Designing a minibinder for a ParB family plasmid partition protein

An exposed β-strand offers backbone hydrogen bonds that almost any partner strand could supply. Recognizing it specifically falls to the side chains, which must fit the mixture of aromatic, aliphatic and charged groups around it. This is the problem posed by the target here, a ParB/RepB/Spo0J family plasmid partition protein.

Target sequence: MTNKCSGSLKSATIIDQQAHMSGEKYQRRLKDFDGSVKALAEAEGVDRNIITRCINTAGLPKDIIAIFQHPGELSARAGHDLFKIYQGNEKAMLDAAQQLLRMKKQGEKFEPMRIIQALQDFIKTNAKDTQKTEKAYGEGVVAKYNGNYVTLKFDNRKIPSSLMKKLRRCLSQS

Starting binder: SSYSPYISIIFSVDDDDKLRAGLEKLGELVHLPIKDVYRDGDWLVFEFENGEIIRMKLLMIEN

Backbone model:
């Protein structure tokens, strides 16, 4: 692999700064080219990979985009990387995003790189060890370690109904 | 689905040793008579009739 791709990097940098917005435009225009990213890239005068990265960035759920102060803080490269991880981990990444949004509502301010790292780390923590680190605690309580988080599952069929009723009532503030 | 046989709760691992100790204690107590389960700010609190109390920092709830 050479130390750089051929072509102009200046155009890529500008599109990278507006990846989410460009991606929405490219998604709409792709229909005019019968789904051909190559044809769209030729028409737009940009590298095909840039179009793909922007489209993938625009494909991220709004809850992830909302963590940033501005959508432009999420580069095409970072958005593409997050999208690739998202496609195998939709629920987990959305859960992580809700945590970050809650912290933001409480006044936390995040640099863009910290948001990206936190989302990636939540998913990319040692998956073998994390996924294999399930432990039962009594009958009906199972803990699954997901790096920086623990998911507890309470089994309605095994846990006393009085506890489950109080727990459900306590947590019903969806 | 309206009815799942499970309740899933996600907790932050800010202090791994404290969380693990709380989970071990919860597992020992979970089948004993419960007095109350409630939220205290960001904490989920289990109070058992035998006077034992378990507090875990709640992160999010998954149904």
């Amino acid at each position: 692999m050479t130390n750089k791709c051929s072509g102009s990097l200046k155009s890529a940098t500008i599109i990278d700064q507006q990846a989410h917005m460009s991606g929405e435009k490219y998604q709409r225009r792709l229909k005019d080219f019968d789904g051909s990213v190559k044809a769209l890239a030729e028409a737009e005068g940009v590298d095909r990979n840039i179009i793909t990265r922007c489209i993938n960035t625009a494909g991220l759920p709004k809850d992830i985009i909302a963590i940033f102060q501005h959508p432009g803080e999420l580069s095409a490269r970072a958005g593409h990387d997050l999208f690739k991880i998202y496609q195998g981990n939709e629920k987990a990444m959305l859960d992580a995003a809700q945590q970050l949004l809650r912290m933001k509502k409480q006044g936390e301010k995040f640099e863009p790189m910290r948001i990206i790292q936190a989302l990636q780390d939540f998913i990319k923590t040692n998956a073998k060890d994390t996924q294999k680190t399930e432990k039962a605690y009594g009958e009906g309580v199972v803990a699954k370690y997901n790096g920086n988080y623990v998911t507890l599952k309470f089994d309605n069929r095994k846990i006393p109904s009085s506890l489950m009723k109080k727990l459900r009532r306590c947590l019903s503030q969806s | 689905s309206s009815y799942s046989p499970y309740i899933s709760i996600i907790f932050s691992v800010d202090d791994d040793d404290k969380l693990r100790a709380g989970l071990e204690k919860l597992g020992e107590l979970v089948h004993l008579p419960i007095k109350d389960v409630y939220r205290d700010g960001d904490w989920l609190v289990f109070e058992f009739e035998n006077g034992e109390i378990i507090r875990m920092k709640l992160l999010m709830i998954e149904n």

All structures and outcomes here are computed, so each verdict comes from a prediction and none from an experiment.

In the starting model, binder I7, I9 and F11 pair through their backbones with target F154, L152 and V150. The binder's helix covers that sheet, while its I34 and V37 lean against the target helix carrying K166. Each candidate is made from the incumbent, the best design so far, and compared with it.

With V to I at position 13 and L to I at position 59, the modelled complex seems just as tightly bound. Both loop residues still touch target Y149, and position 13 keeps its backbone hydrogen bond to target N148. The starting design remains the incumbent.

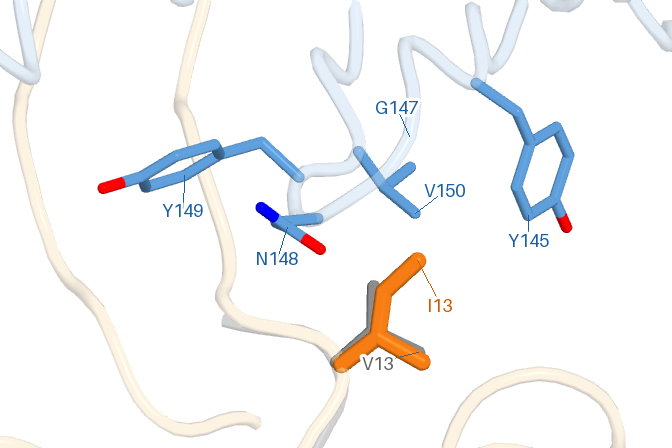
V to I at position 13 near target N148, Y149 and V150, with the old side chain gray, the new one orange and target residues blue. Here and below, any dashes link polar atoms that lie close in one sampled model; the description keeps to bonds found in a majority of the models.

The variant with V to I at position 30 is predicted to bind about as strongly. The longer helix side chain reaches target L163 as well as V141 and I159, but brings no evident benefit and is not kept.

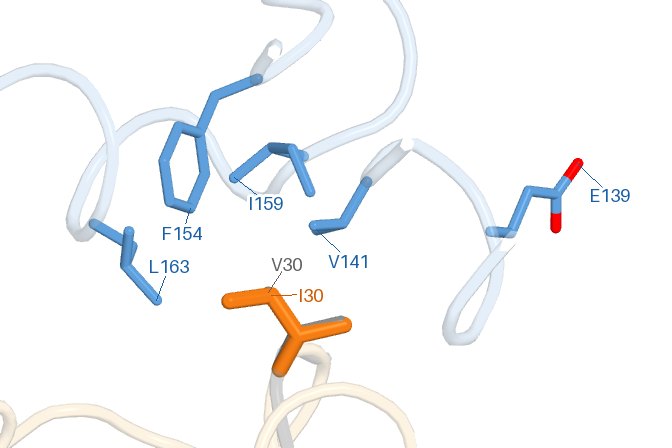
V to I at position 30, with target V141, I159 and L163.

Combining S to Q at position 12, L to M at position 26 and M to E at position 60 neither helps nor hurts computed binding. Positions 12 and 60 hardly engage the target. Binder M26 keeps target F154 and adds V141, while binder R20 and L44 lose contacts. The incumbent stands.

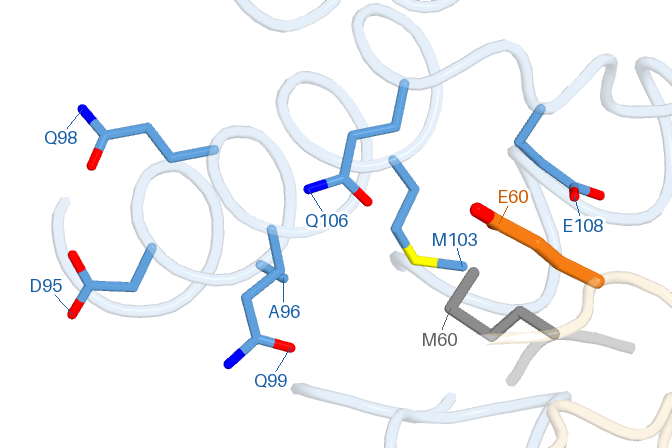
M to E at position 60, with target Q99, M103 and Q106.

With L to R at position 26, H to R at position 31 and F to L at position 46, the predicted complex seems far more loosely bound. No reliable binding arrangement emerges. Binder L26 and F46 had both rested on target F154, so a charge or a smaller side chain there could spoil hydrophobic packing, although the three effects cannot be separated.

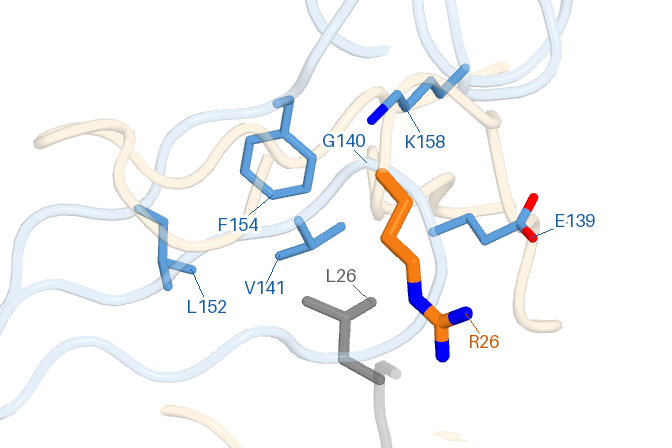
L to R at position 26, overlaid on the incumbent's pose near target V141, L152 and F154.

The variant with R to Y at position 39 is predicted to bind more strongly. On the binder's second strand, tyrosine keeps the contact with target C170 and adds packing and a hydrogen bond with S174. A rigid ring may suit this helix surface better than a flexible, charged chain. Y39 is carried forward.

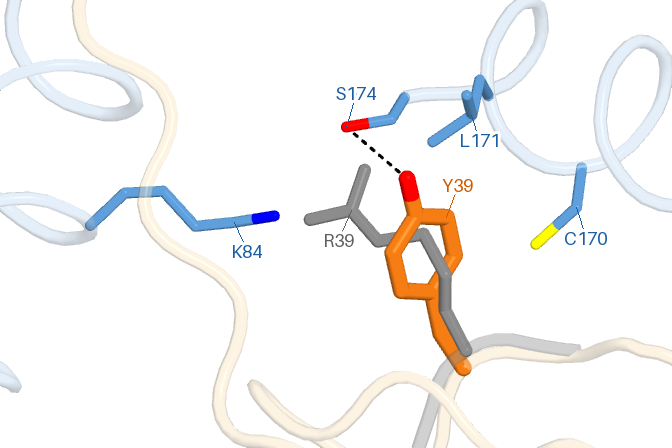
R to Y at position 39, with target C170, L171 and S174.

Substituting H to V at position 31 leaves computed binding about level. This loop residue loses its hydrogen bond to the backbone of target E139 and only grazes target P160, which suggests that the bond is dispensable. The incumbent retains histidine.

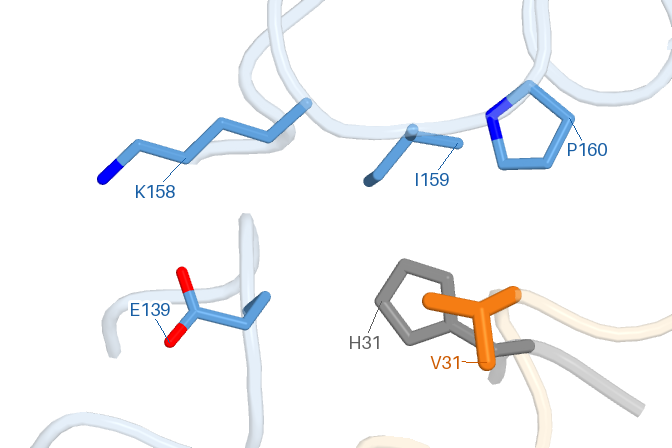
H to V at position 31, with target E139 and P160.

With F to V at position 46, the modelled complex seems far more loosely bound, and the binder cannot be placed with confidence. Phenylalanine had reached from the third strand to target F154 and L167. Valine probably leaves a cavity, perhaps unsettling the binder's own core too.

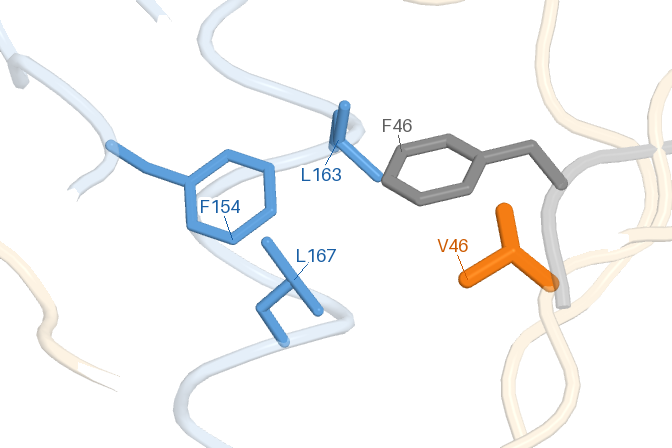
F to V at position 46, with target F154, L163 and L167.

The variant with V to I at position 30 and L to R at position 59 is expected to bind more strongly. Binder I30 again adds target L163, whereas R59 gives up leucine's contacts with target I85 and Y149. Elsewhere, binder E24 gains a salt bridge to target K135 and several hydrophobic contacts change. I30 alone was neutral earlier, but R59 is not isolated, and the contacts leave the gain unexplained. Both substitutions join the incumbent.

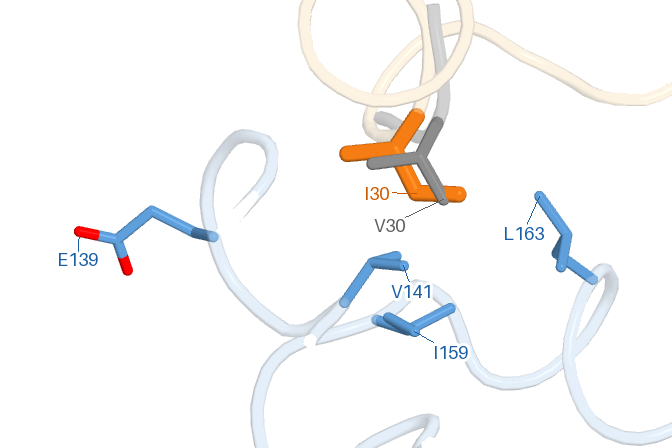
V to I at position 30, with target E139, V141, I159 and L163.

Substituting R to F at position 59 hurts predicted binding. Arginine had no consistent partner, and the ring now lies against target Q87, a polar neighbor that may offer it little burial. Binder F11 also loses its packing against target V150. R59 stays.

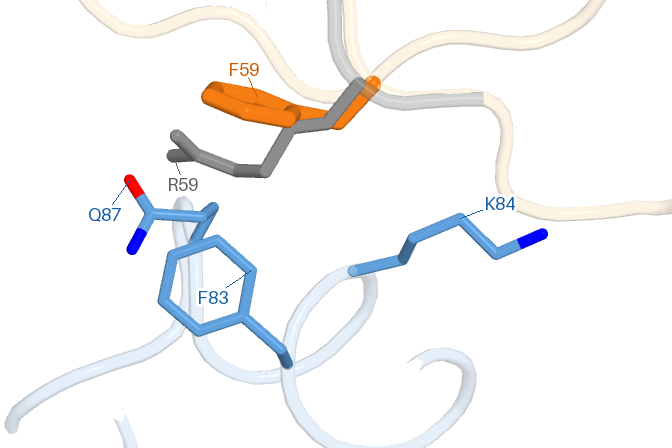
R to F at position 59, with target F83, K84 and Q87.

With Y to R at position 39, the computed complex seems more loosely bound. Arginine still touches target C170 and adds a hydrogen bond to Q106, yet in this pose that apparently does not make up for the ring. Y39 stays.

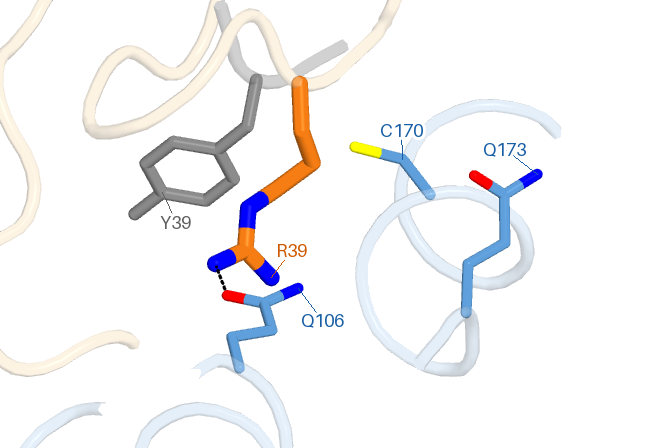
Y to R at position 39, with target Q106, C170 and Q173.

The variant with S to P at position 2, L to E at position 23 and E to L at position 24 is predicted to bind far less strongly, and its placement is uncertain. Position 2 had no regular contact, but binder L23 had nestled against target Y137 and L152, and binder E24 had paired with target K135. Swapping them plausibly buries a charge and removes a salt bridge, though no single substitution can be blamed.

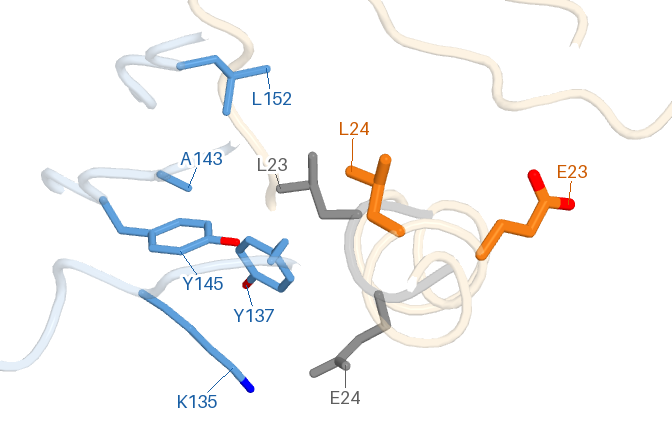
L to E at position 23 and E to L at position 24, overlaid on the incumbent's pose near target K135, Y137 and L152.

Substituting L to I at position 23 greatly hurts modelled binding. Isoleucine still meets target Y137 and L152, but the binder shifts, losing its E24 salt bridge and the packing of its F11 against target V150. Branching close to the helix backbone may be the cause, since size and hydrophobicity scarcely change.

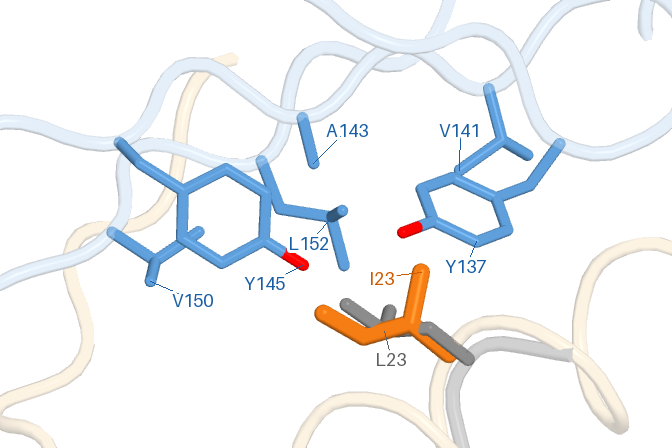
L to I at position 23, with target Y137, V150 and L152.

With V to K at position 13, Y to R at position 39 and R to F at position 59, the predicted complex seems more tightly bound. The pose shifts, and binder F59 settles among target A96, L100, A118, F122 and Y149, with a backbone hydrogen bond to Q99. Binder K13 adds a hydrogen bond to the backbone of target G147. Binder R39 trades target C170 for a hydrogen bond to Q106 and a salt bridge with E108.

R39 and F59 were each unfavorable alone, so their value appears to depend on their surroundings: the ring that had met a glutamine now finds a hydrophobic pocket. K13 has not been tested alone, and the credit belongs to the combination, which becomes the incumbent.

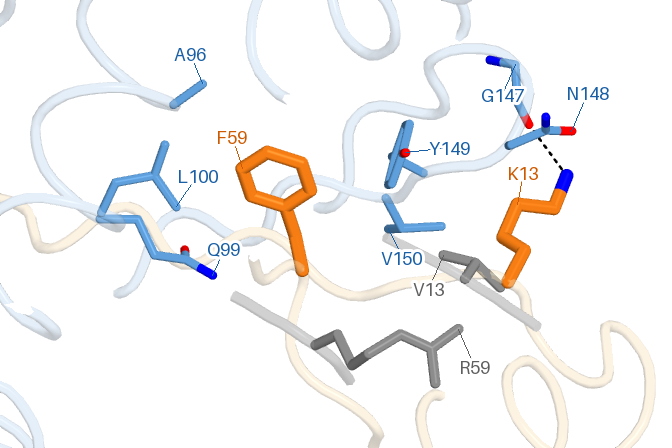
V to K at position 13 and R to F at position 59, with target A96, Q99, L100, G147 and Y149.

The variant with F to L at position 11 is expected to bind less strongly. Leucine preserves the backbone pairing with target V150 and the contact with L152, but binder I10 loses target T151 and binder F59 loses target A96. The larger ring may help seat these other residues, and it is retained.

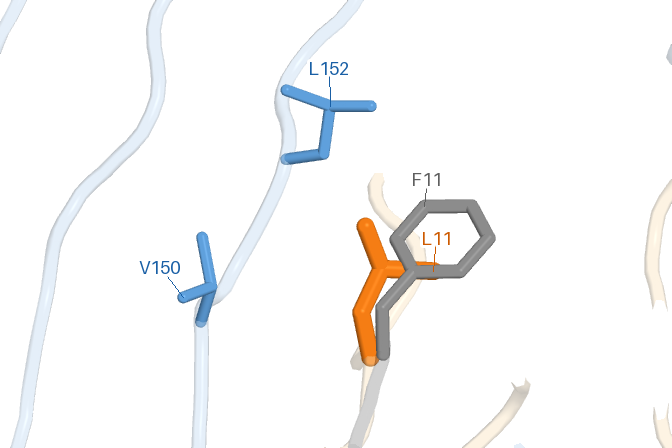
F to L at position 11, with target V150 and L152.

Combining I to D at position 34, D to S at position 36 and V to M at position 37 severely hurts computed binding, leaving no trustworthy pose. Binder I34 and V37 had covered the target helix around L163, K166 and L167, and binder D36 had formed a salt bridge with target R169. A buried carboxylate, a lost ion pair or crowding by methionine could each contribute.

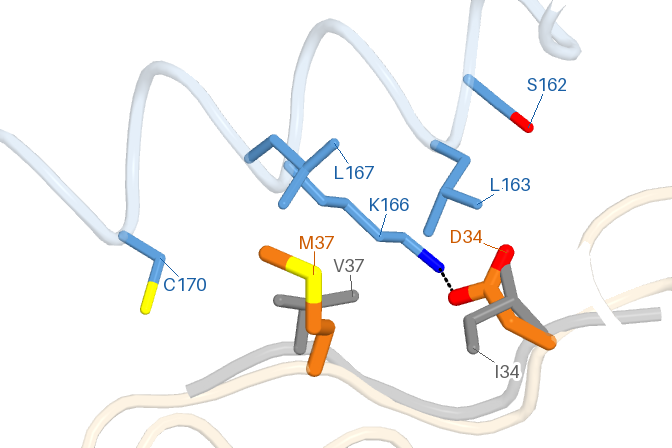
I to D at position 34 and V to M at position 37, with target L163, K166 and L167.

With I to P at position 61, the modelled complex seems more tightly bound. Proline keeps the contacts with target L100, F110, R114 and I115 and adds A118. Its compact ring may both fit this patch and restrain the binder's loop. P61 is carried forward.

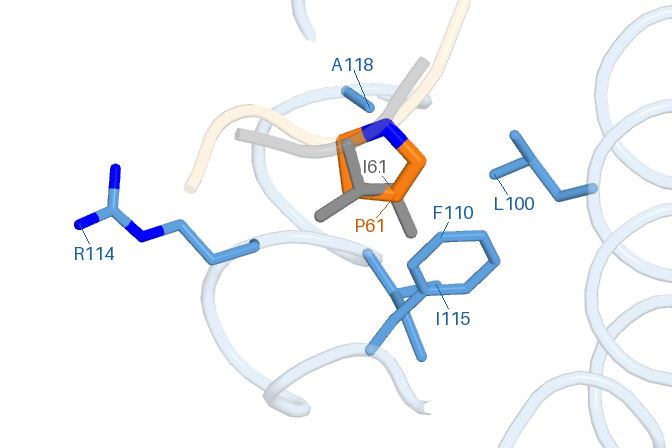
I to P at position 61, with target L100, F110, R114, I115 and A118.

This incumbent is the best design overall, with a confidently modelled interface and far stronger predicted binding than the start. It carries K13, I30, F59 and P61, while position 39 has returned to arginine.

Final binder: SSYSPYISIIFSKDDDDKLRAGLEKLGELIHLPIKDVYRDGDWLVFEFENGEIIRMKLFMPEN

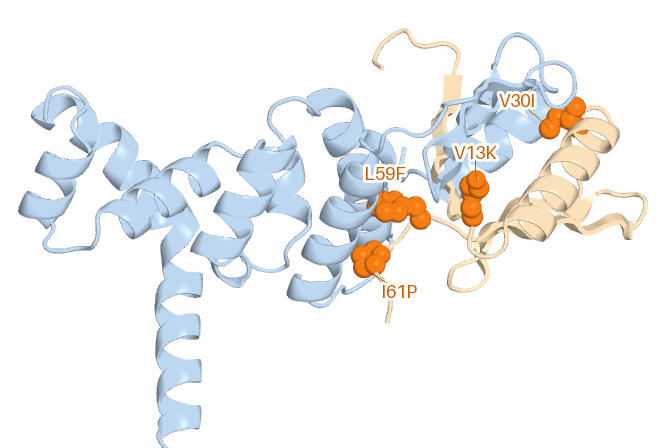
The final complex, with the target pale blue, the binder pale orange and side chains that differ from the start as orange spheres.

The predictions favor a binder whose I7, I9 and F11 pair with the target strand, supported by closely fitted hydrophobic side chains: phenylalanine at positions 11 and 46, leucine at 23, and probably nonpolar residues at 26, 30, 34 and 37. They also favor proline at 61 against the target helices, and phenylalanine at 59 when accompanied by lysine at 13 and arginine at 39. Charges appear best placed where they find partners, as binder E24 and R39 do with target K135 and E108. The changes to avoid are smaller side chains at 11 or 46, isoleucine at 23 and, judging only from combined substitutions, charges at 23, 26 or 34.